# Antibody Fv edits against a Bacteroidota four-helix bundle

The binder covered a largely helical surface of a four-helix bundle protein from Bacteroidota, where exposed tyrosines and aliphatic side chains lay among charged and amide groups. All structures and binding outcomes here were computed by a model, and none was measured experimentally.

Target sequence: MSRSKNEYSIMKDLEVKTYNFAVQGIGLIKSLEKEFPELVNNDLKQSMGSVSINFIDALNAQENEDFAKNIKACYANTQKSAELLHSLGVIENKTLEEQRLLLINDSKNMIDKLDSIISKLIY

Starting Fv: VH: EVQLVESGGGLVQPGGSLRLSCAASGFLFYDFARHWVRQAPGKGLEWVGAIDGESQGQNYADSVKGRFTISADTSKNTAYLQMNSLRAEDTAVYYCARGLSFTIEVPFPYWGQGTLVTVSS VL: DIQMTQSPSSLSASVGDRVTITCRASQVISQFVAWYQQKPGKAPKLLIYATEFLYSGVPSRFSGSGSGTDFTLTISSLQPEDFATYYCQQQESGLVTFGQGTKVEIK

Folding the sequences together gives this model.
Amino acid sequence: MSRSKNEYSIMKDLEVKTYNFAVQGIGLIKSLEKEFPELVNNDLKQSMGSVSINFIDALNAQENEDFAKNIKACYANTQKSAELLHSLGVIENKTLEEQRLLLINDSKNMIDKLDSIISKLIY
Amino acid sequence: EVQLVESGGGLVQPGGSLRLSCAASGFLFYDFARHWVRQAPGKGLEWVGAIDGESQGQNYADSVKGRFTISADTSKNTAYLQMNSLRAEDTAVYYCARGLSFTIEVPFPYWGQGTLVTVSS
Amino acid sequence: DIQMTQSPSSLSASVGDRVTITCRASQVISQFVAWYQQKPGKAPKLLIYATEFLYSGVPSRFSGSGSGTDFTLTISSLQPEDFATYYCQQQESGLVTFGQGTKVEIK
Repeated sequence: MSRSKNEYSIMKDLEVKTYNFAVQGIGLIKSLEKEFPELVNNDLKQSMGSVSINFIDALNAQENEDFAKNIKACYANTQKSAELLHSLGVIENKTLEEQRLLLINDSKNMIDKLDSIISKLIY
Repeated sequence: EVQLVESGGGLVQPGGSLRLSCAASGFLFYDFARHWVRQAPGKGLEWVGAIDGESQGQNYADSVKGRFTISADTSKNTAYLQMNSLRAEDTAVYYCARGLSFTIEVPFPYWGQGTLVTVSS
Repeated sequence: DIQMTQSPSSLSASVGDRVTITCRASQVISQFVAWYQQKPGKAPKLLIYATEFLYSGVPSRFSGSGSGTDFTLTISSLQPEDFATYYCQQQESGLVTFGQGTKVEIK
């Protein structure tokens, strides 16, 4: 598969987004552990981390099949993260609720970008 | 297989110059930041500097600033470390490392095997 | 200029032991902290990134934690292949600093 400037641009954008998603996810979970320990969700921590590692593995793939596998895993874990963020419900701390909503929005934007990449893998 | 391969190490006298190369192969993407990290015999790791894969911006440790220059040739997927005004304390194994992603603010999952630079009379 | 101070500088342990290694930053830093394992004559291997995330292929007995100035690598049950030197790393404002290393030896 040849690599165009457009492909690099999309991958560079997602690299930043997926990494920031994981880091911001740690931040939210640490705040929840302190203030709302009953909301602590290890599945959310795991899925958000998996988004980052899946994308990193895609960037480092040697073969297009491994690239596709990891992009699809990244997509699935982003969807799972969004579901788990929704399942937390409204957090009774305005700052943390804003963080939750921001992460949900970021997940939607990442899903759109990943879906664009996946639609091109088959062909 | 993904690889980073350093070359250009050797024996050089104090005040001399040496140019190290780090060639990347086996990756689907090559625009990652490239880092140089050195390890003096029996000592720990010391970051030397980096070049950003996108902006080509460079950063250096204070210990080498003004003496070392990092550059890249994207057509060859190769980064370089130009070392000038070498001193005995620059004696080390020099590793090339690639960042986890395209920015220089992420850690290094890939390292070369290192190349030895010896600075002595 | 941020300094990372590891403790202990060395330790002796037996297979099955829980091992804890600490890094202290000279000032409050972000969560961009990584941990590496290095065996003699080999390049370092990435274990942990962003304080707590396990890099691909790293066994689950490794874990990371911390914030502010204090960061920790834990090996829950030491295995024969874990005897090595461990380094923490921070990245801030385009600069990278390693800790001085912690050598984990067979007791």

Residues were numbered sequentially along each chain, and those labelled heavy or light belonged to the binder. Each design was made from the best so far, termed the template, and its edits were discarded unless noted.

## Heavy-chain loops and light CDR2

Predicted binding by the design with heavy Phe102 to Thr and light Ser56 to Gly trailed that of the template. Heavy Phe102 had rested against target Met11, Lys12, Glu15 and Leu59, whereas light Ser56 only grazed target Ile53 and Asp57. No reliable pose emerged. Threonine may have been too small and polar to replace the ring, although neither edit was isolated.

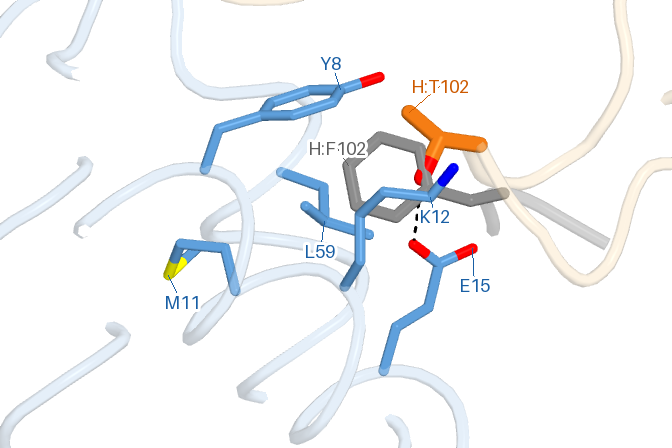
Heavy Phe102 to Thr, with the old side chain gray, the new one orange, and target Tyr8, Met11, Lys12, Glu15 and Leu59 blue. Here and below, any dashes link polar atoms that lie close in one sampled model; a bond that most other predictions lack is treated as absent in the text.

Benchmarked against the template, the design with heavy Phe32 to Ser and light Ser56 to Phe ranked lower for predicted binding. Its placement was uncertain. Removing the heavy-chain ring from target Leu59, or adding bulk beside target Ile53 and Asp57, could each have contributed.

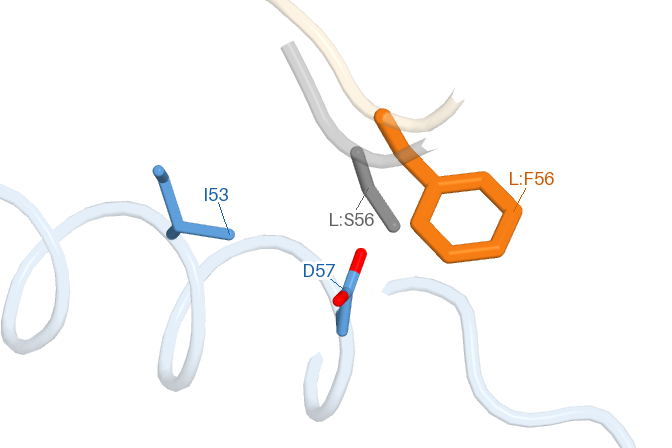
Light Ser56 to Phe beside target Ile53 and Asp57.

Heavy Phe102 to Leu, evaluated alone, was predicted to bind more strongly than the template and was retained. The pose shifted: leucine kept contact with target Lys12 and Leu59, met Tyr8 in place of Met11, and formed a backbone hydrogen bond to target Glu15. Heavy Phe29 moved from target Tyr8 and Met11 to Glu63 and Asn64. The site apparently suited a hydrophobic side chain without requiring a ring.

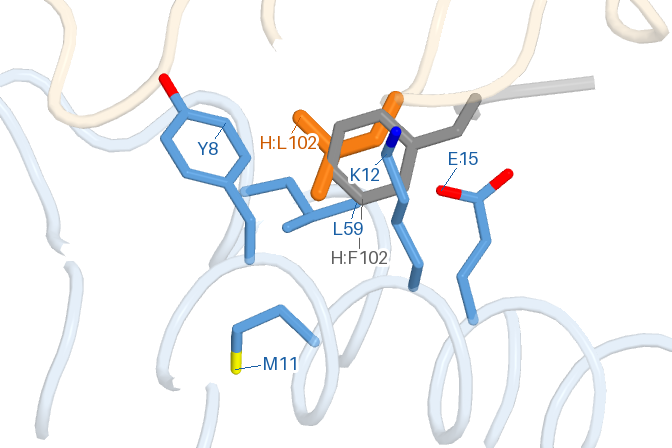
Heavy Phe102 to Leu among target Tyr8, Met11, Lys12, Glu15 and Leu59.

Modelled binding by the heavy Ala33 to Tyr design trailed that of the new template. Neither side chain touched the target steadily. Heavy Leu28 gained contact with target Gln62 and Glu63 as heavy Phe27 left Gln62, but this did not clearly explain the decline.

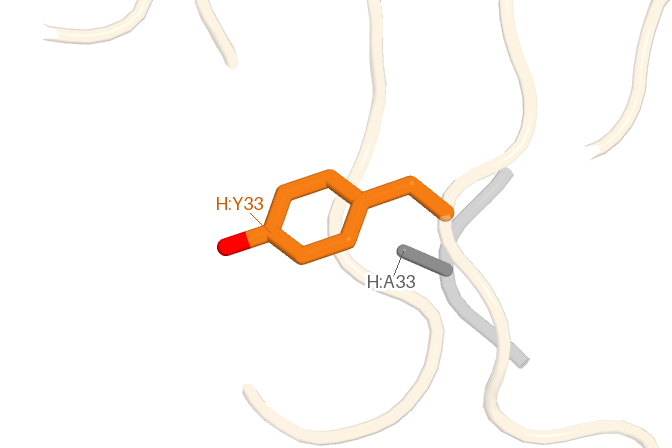
Heavy Ala33 to Tyr, with no target residue near enough to draw.

The design with heavy Asp31 to Ile and light Phe53 to Asn ranked far below the template for predicted binding. Heavy Asp31 had made a backbone hydrogen bond to target Tyr8, and light Phe53 had covered target Ala22 and Ile26. Polar asparagine plausibly suited that nonpolar patch poorly, but paired edits and an unresolved pose left the cause open.

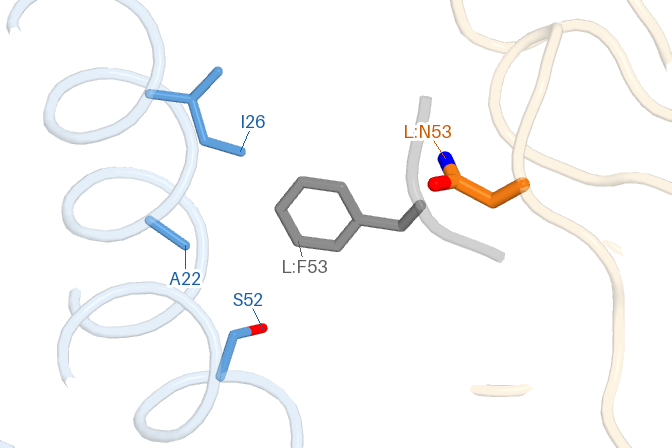
Light Phe53 to Asn near target Ala22, Ile26 and Ser52.

With heavy Leu100 to Tyr and light Ala50 to Phe, the Fv was predicted to bind far more weakly than the template. Heavy Leu100 had lain against target Ile56 with a backbone hydrogen bond to Asn60, while light Ala50 touched target Tyr19. The complex could not be placed confidently; the larger rings may have crowded these contacts.

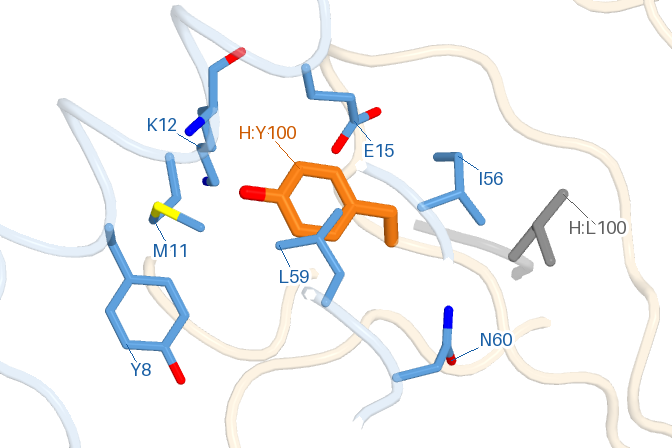
Heavy Leu100 to Tyr, laid onto the template's pose, with target residues including Ile56, Leu59 and Asn60.

## Heavy CDR1 and CDR2 at the target's N-terminal region

Computed binding by the design with heavy Phe29 to Gln and heavy Glu54 to Val fell short of the template's. In a shifted pose, glutamine touched target Arg3 and hydrogen-bonded to its backbone, but lacked the ring's contacts with target Ala61, Glu63, Asn64 and Phe67. Valine still touched target Tyr8 but could not keep glutamate's salt bridge to Lys12. Either loss may have mattered.

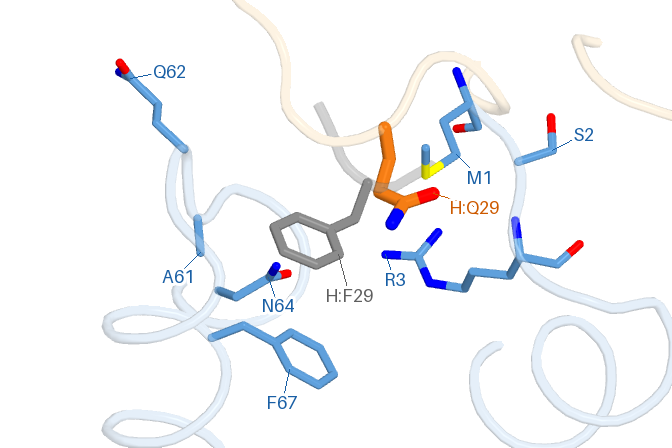
Heavy Phe29 to Gln near target Arg3, Ala61, Asn64 and Phe67.

Against the template, the design with heavy Asp31 to Ile and heavy Glu54 to Phe ranked far lower for predicted binding. No dependable pose was obtained. Both edits replaced acidic side chains near target Tyr8 with hydrophobic ones, possibly costing attraction to a region that included positively charged Lys5 and Lys12.

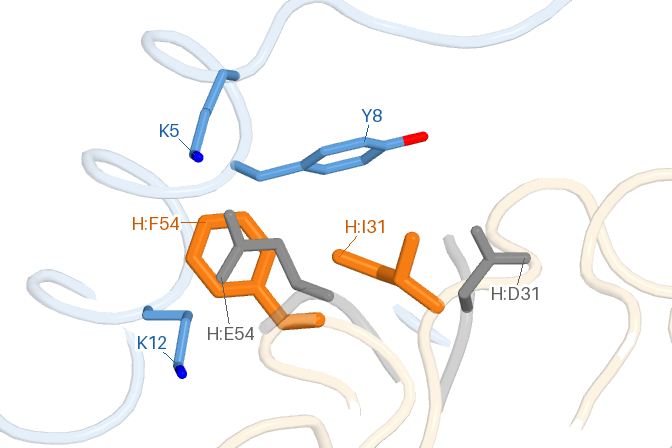
Heavy Glu54 to Phe and heavy Asp31 to Ile near target Lys5, Tyr8 and Lys12.

Heavy Glu54 to Arg with light Phe32 to Leu gave a design expected to bind far more weakly than the template. Its pose was uncertain. Arginine might have repelled target Lys12, formerly a salt-bridge partner, while leucine removed an aromatic ring that had met target Tyr19.

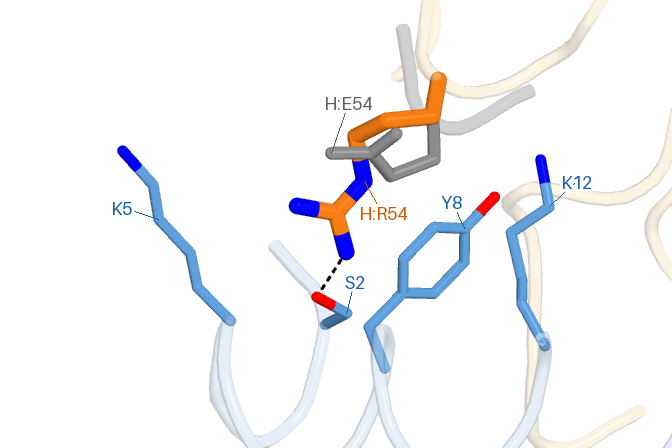
Heavy Glu54 to Arg near target Ser2, Lys5, Tyr8 and Lys12.

## Heavy CDR3 and the interface rim

Predicted binding by the design with heavy Ser101 to Gly and heavy Pro109 to Gly surpassed that of the template, and both edits were kept. Serine's hydrogen bond to target Glu15 gave way to marginal contact, and heavy position 109 had no steady contact before or after. Elsewhere, light Gln31 reached target Val23. Glycine's backbone freedom may have let the loop settle differently, since the direct contacts did not explain the gain.

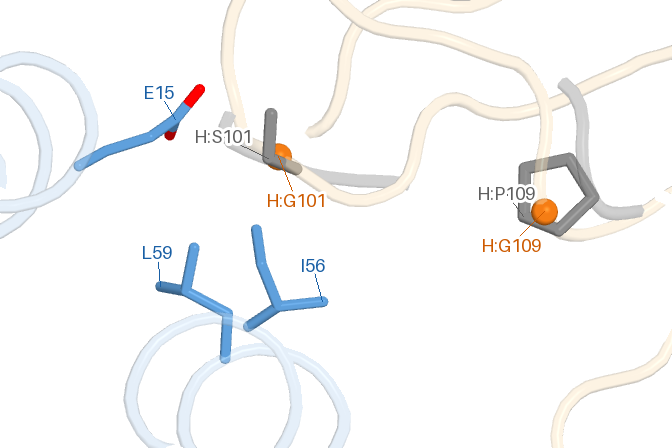
Heavy Ser101 to Gly and heavy Pro109 to Gly with target Glu15, Ile56 and Leu59.

Benchmarked against this template, the design with heavy Leu28 to Asp and light Tyr49 to Ile ranked higher for predicted binding and replaced it. Leucine had touched target Ala61, Gln62 and Glu63, whereas aspartate found no steady partner. The light framework position left target Tyr19 and only brushed Ile53 and Ile56. Light Phe53 gained contact with target Ile53, but heavy Asp52 lost its salt bridge to target Lys12. These mixed changes offered no clear explanation.

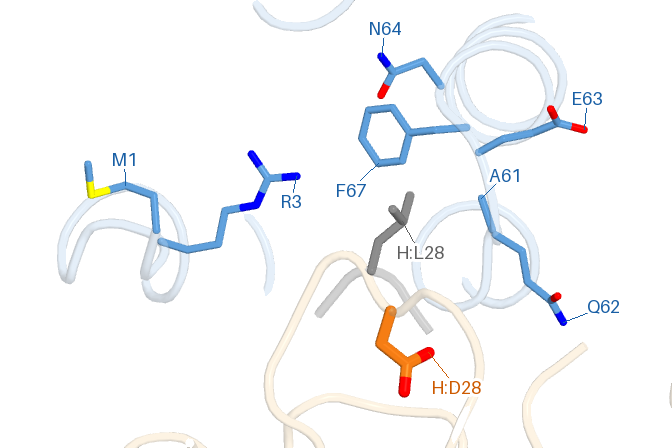
Heavy Leu28 to Asp near target Met1, Arg3, Ala61, Gln62 and Glu63.

Evaluated together, heavy Phe27 to Tyr and heavy Leu100 to Trp gave weaker predicted binding than the template. Tyrosine exchanged packing against target Gln62 for a backbone hydrogen bond. Tryptophan preserved the contacts with target Ile56 and Asn60, and the heavy Asp52 salt bridge returned, although light Phe53 left target Ile53. As with the earlier tyrosine, excess bulk at heavy position 100 was a possible but unproven cause.

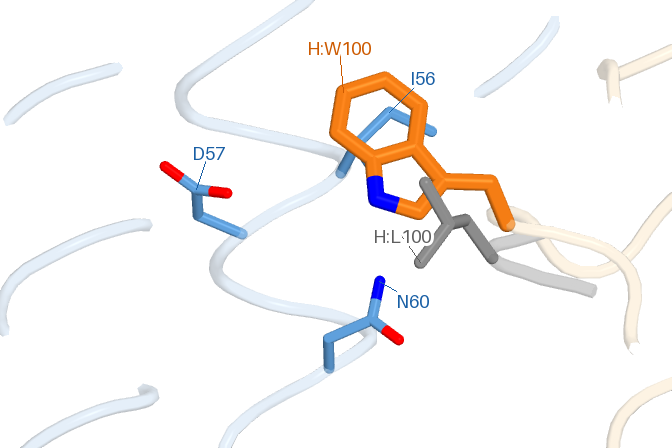
Heavy Leu100 to Trp beside target Ile56, Asp57 and Asn60.

Modelled binding by the design with heavy Arg98 to Leu and light Leu54 to Val trailed that of the template. Leucine could not supply arginine's hydrogen bond to target Asn60, though heavy Tyr110 formed one instead. Light position 54 merely skimmed target Ile53 in both designs, so losing arginine seemed the likelier cause, without being isolated.

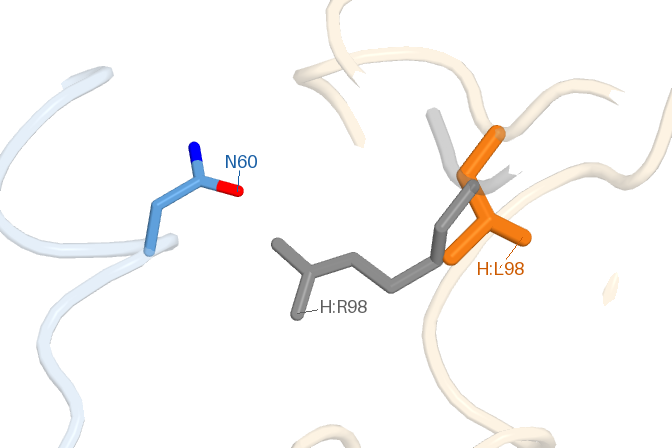
Heavy Arg98 to Leu beside target Asn60.

The heavy Pro107 to Leu design ranked above the template for predicted binding and was carried forward. Proline had made no steady contact, whereas leucine lay against target Tyr19. Heavy Thr103 also reached target Val16, and heavy Ile104 gained a backbone hydrogen bond to target Glu15. Added hydrophobic contact and release of proline's backbone constraint probably outweighed the contacts lost by heavy Phe27 and Phe29.

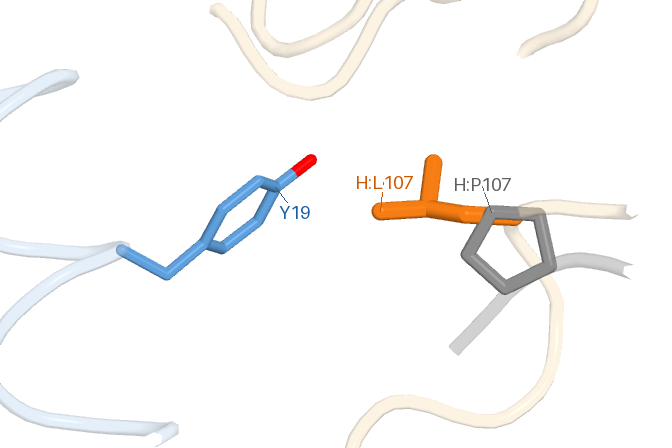
Heavy Pro107 to Leu beside target Tyr19.

## Light-chain loops around target Tyr19

With light Phe32 to Trp and light Ser56 to Lys, the Fv was predicted to bind more weakly than the template. Tryptophan retained phenylalanine's contacts with target Tyr19 and Val23. Serine had by now formed a hydrogen bond to target Asp57, which lysine scarcely touched despite its complementary charge. The short hydroxyl side chain may have fitted that spacing better.

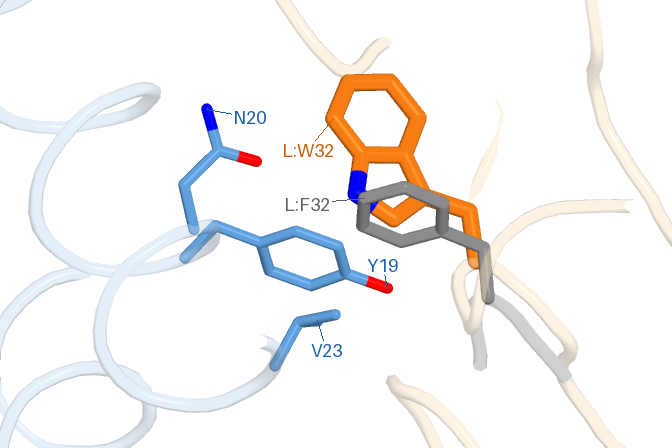
Light Phe32 to Trp near target Tyr19, Asn20 and Val23.

Predicted binding by the design with light Phe53 to Ile and light Gln91 to Tyr surpassed that of the template, and both edits were kept. Isoleucine stayed on target Ile26 and exchanged target Ala22 and Gly49 for target Ile53, preserving nonpolar coverage. Tyrosine hydrogen-bonded to target Tyr19, where glutamine had made no steady contact. Either edit, or both, could have supplied the gain.

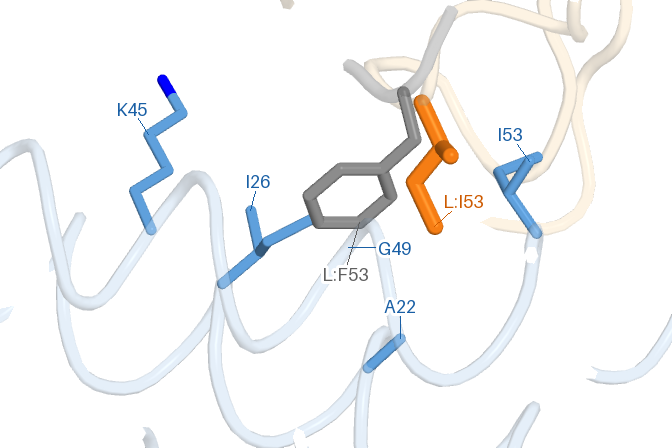
Light Phe53 to Ile among target Ala22, Ile26, Lys45, Gly49 and Ile53.

## The whole interface

That design was the best overall, ranking far above the start for predicted binding, with a confidently modelled interface. It carried heavy Asp28, Gly101, Leu102, Leu107 and Gly109, and light Ile49, Ile53 and Tyr91.

Final Fv: VH: EVQLVESGGGLVQPGGSLRLSCAASGFDFYDFARHWVRQAPGKGLEWVGAIDGESQGQNYADSVKGRFTISADTSKNTAYLQMNSLRAEDTAVYYCARGLGLTIEVLFGYWGQGTLVTVSS VL: DIQMTQSPSSLSASVGDRVTITCRASQVISQFVAWYQQKPGKAPKLLIIATEILYSGVPSRFSGSGSGTDFTLTISSLQPEDFATYYCQQYESGLVTFGQGTKVEIK

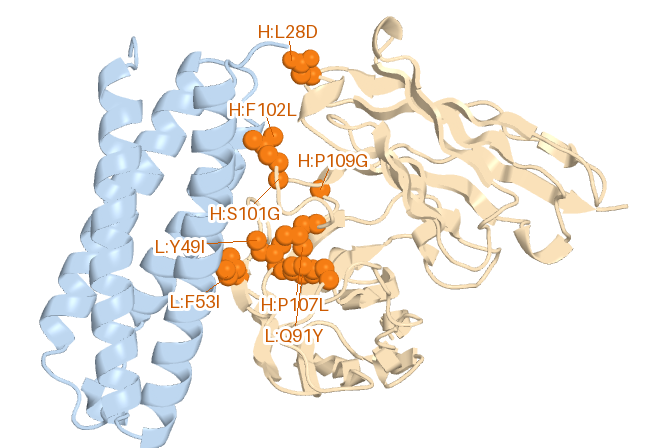
The final complex, with the target pale blue, the binder pale orange and side chains differing from the start as orange spheres.

The predictions favored aliphatic side chains in heavy CDR3: Leu102 against target Tyr8, Met11, Lys12 and Leu59, Leu100 against target Ile56, and Leu107 near target Tyr19, with the loop backbone hydrogen-bonded to target Glu15. Only heavy Leu102 and Leu107 were shown to help by single edits. On the light chain, the favored arrangement placed Phe32, small Ala50 and hydrogen-bonding Tyr91 around target Tyr19, with a hydrophobic residue at light position 53 over target Ile26. Polar pairs completed it: heavy Arg98 with target Asn60, light Ser56 with target Asp57, and the unedited light Glu52 with target Lys30 and Lys45.

The predictions disfavored tyrosine at heavy position 33. Less certainly, because the edits were paired, they also argued against aromatic bulk at heavy 100 or light 50, small polar residues at heavy 32, heavy 102 or light 53, and replacement of heavy Asp31, heavy Glu54, heavy Arg98 or light Ser56.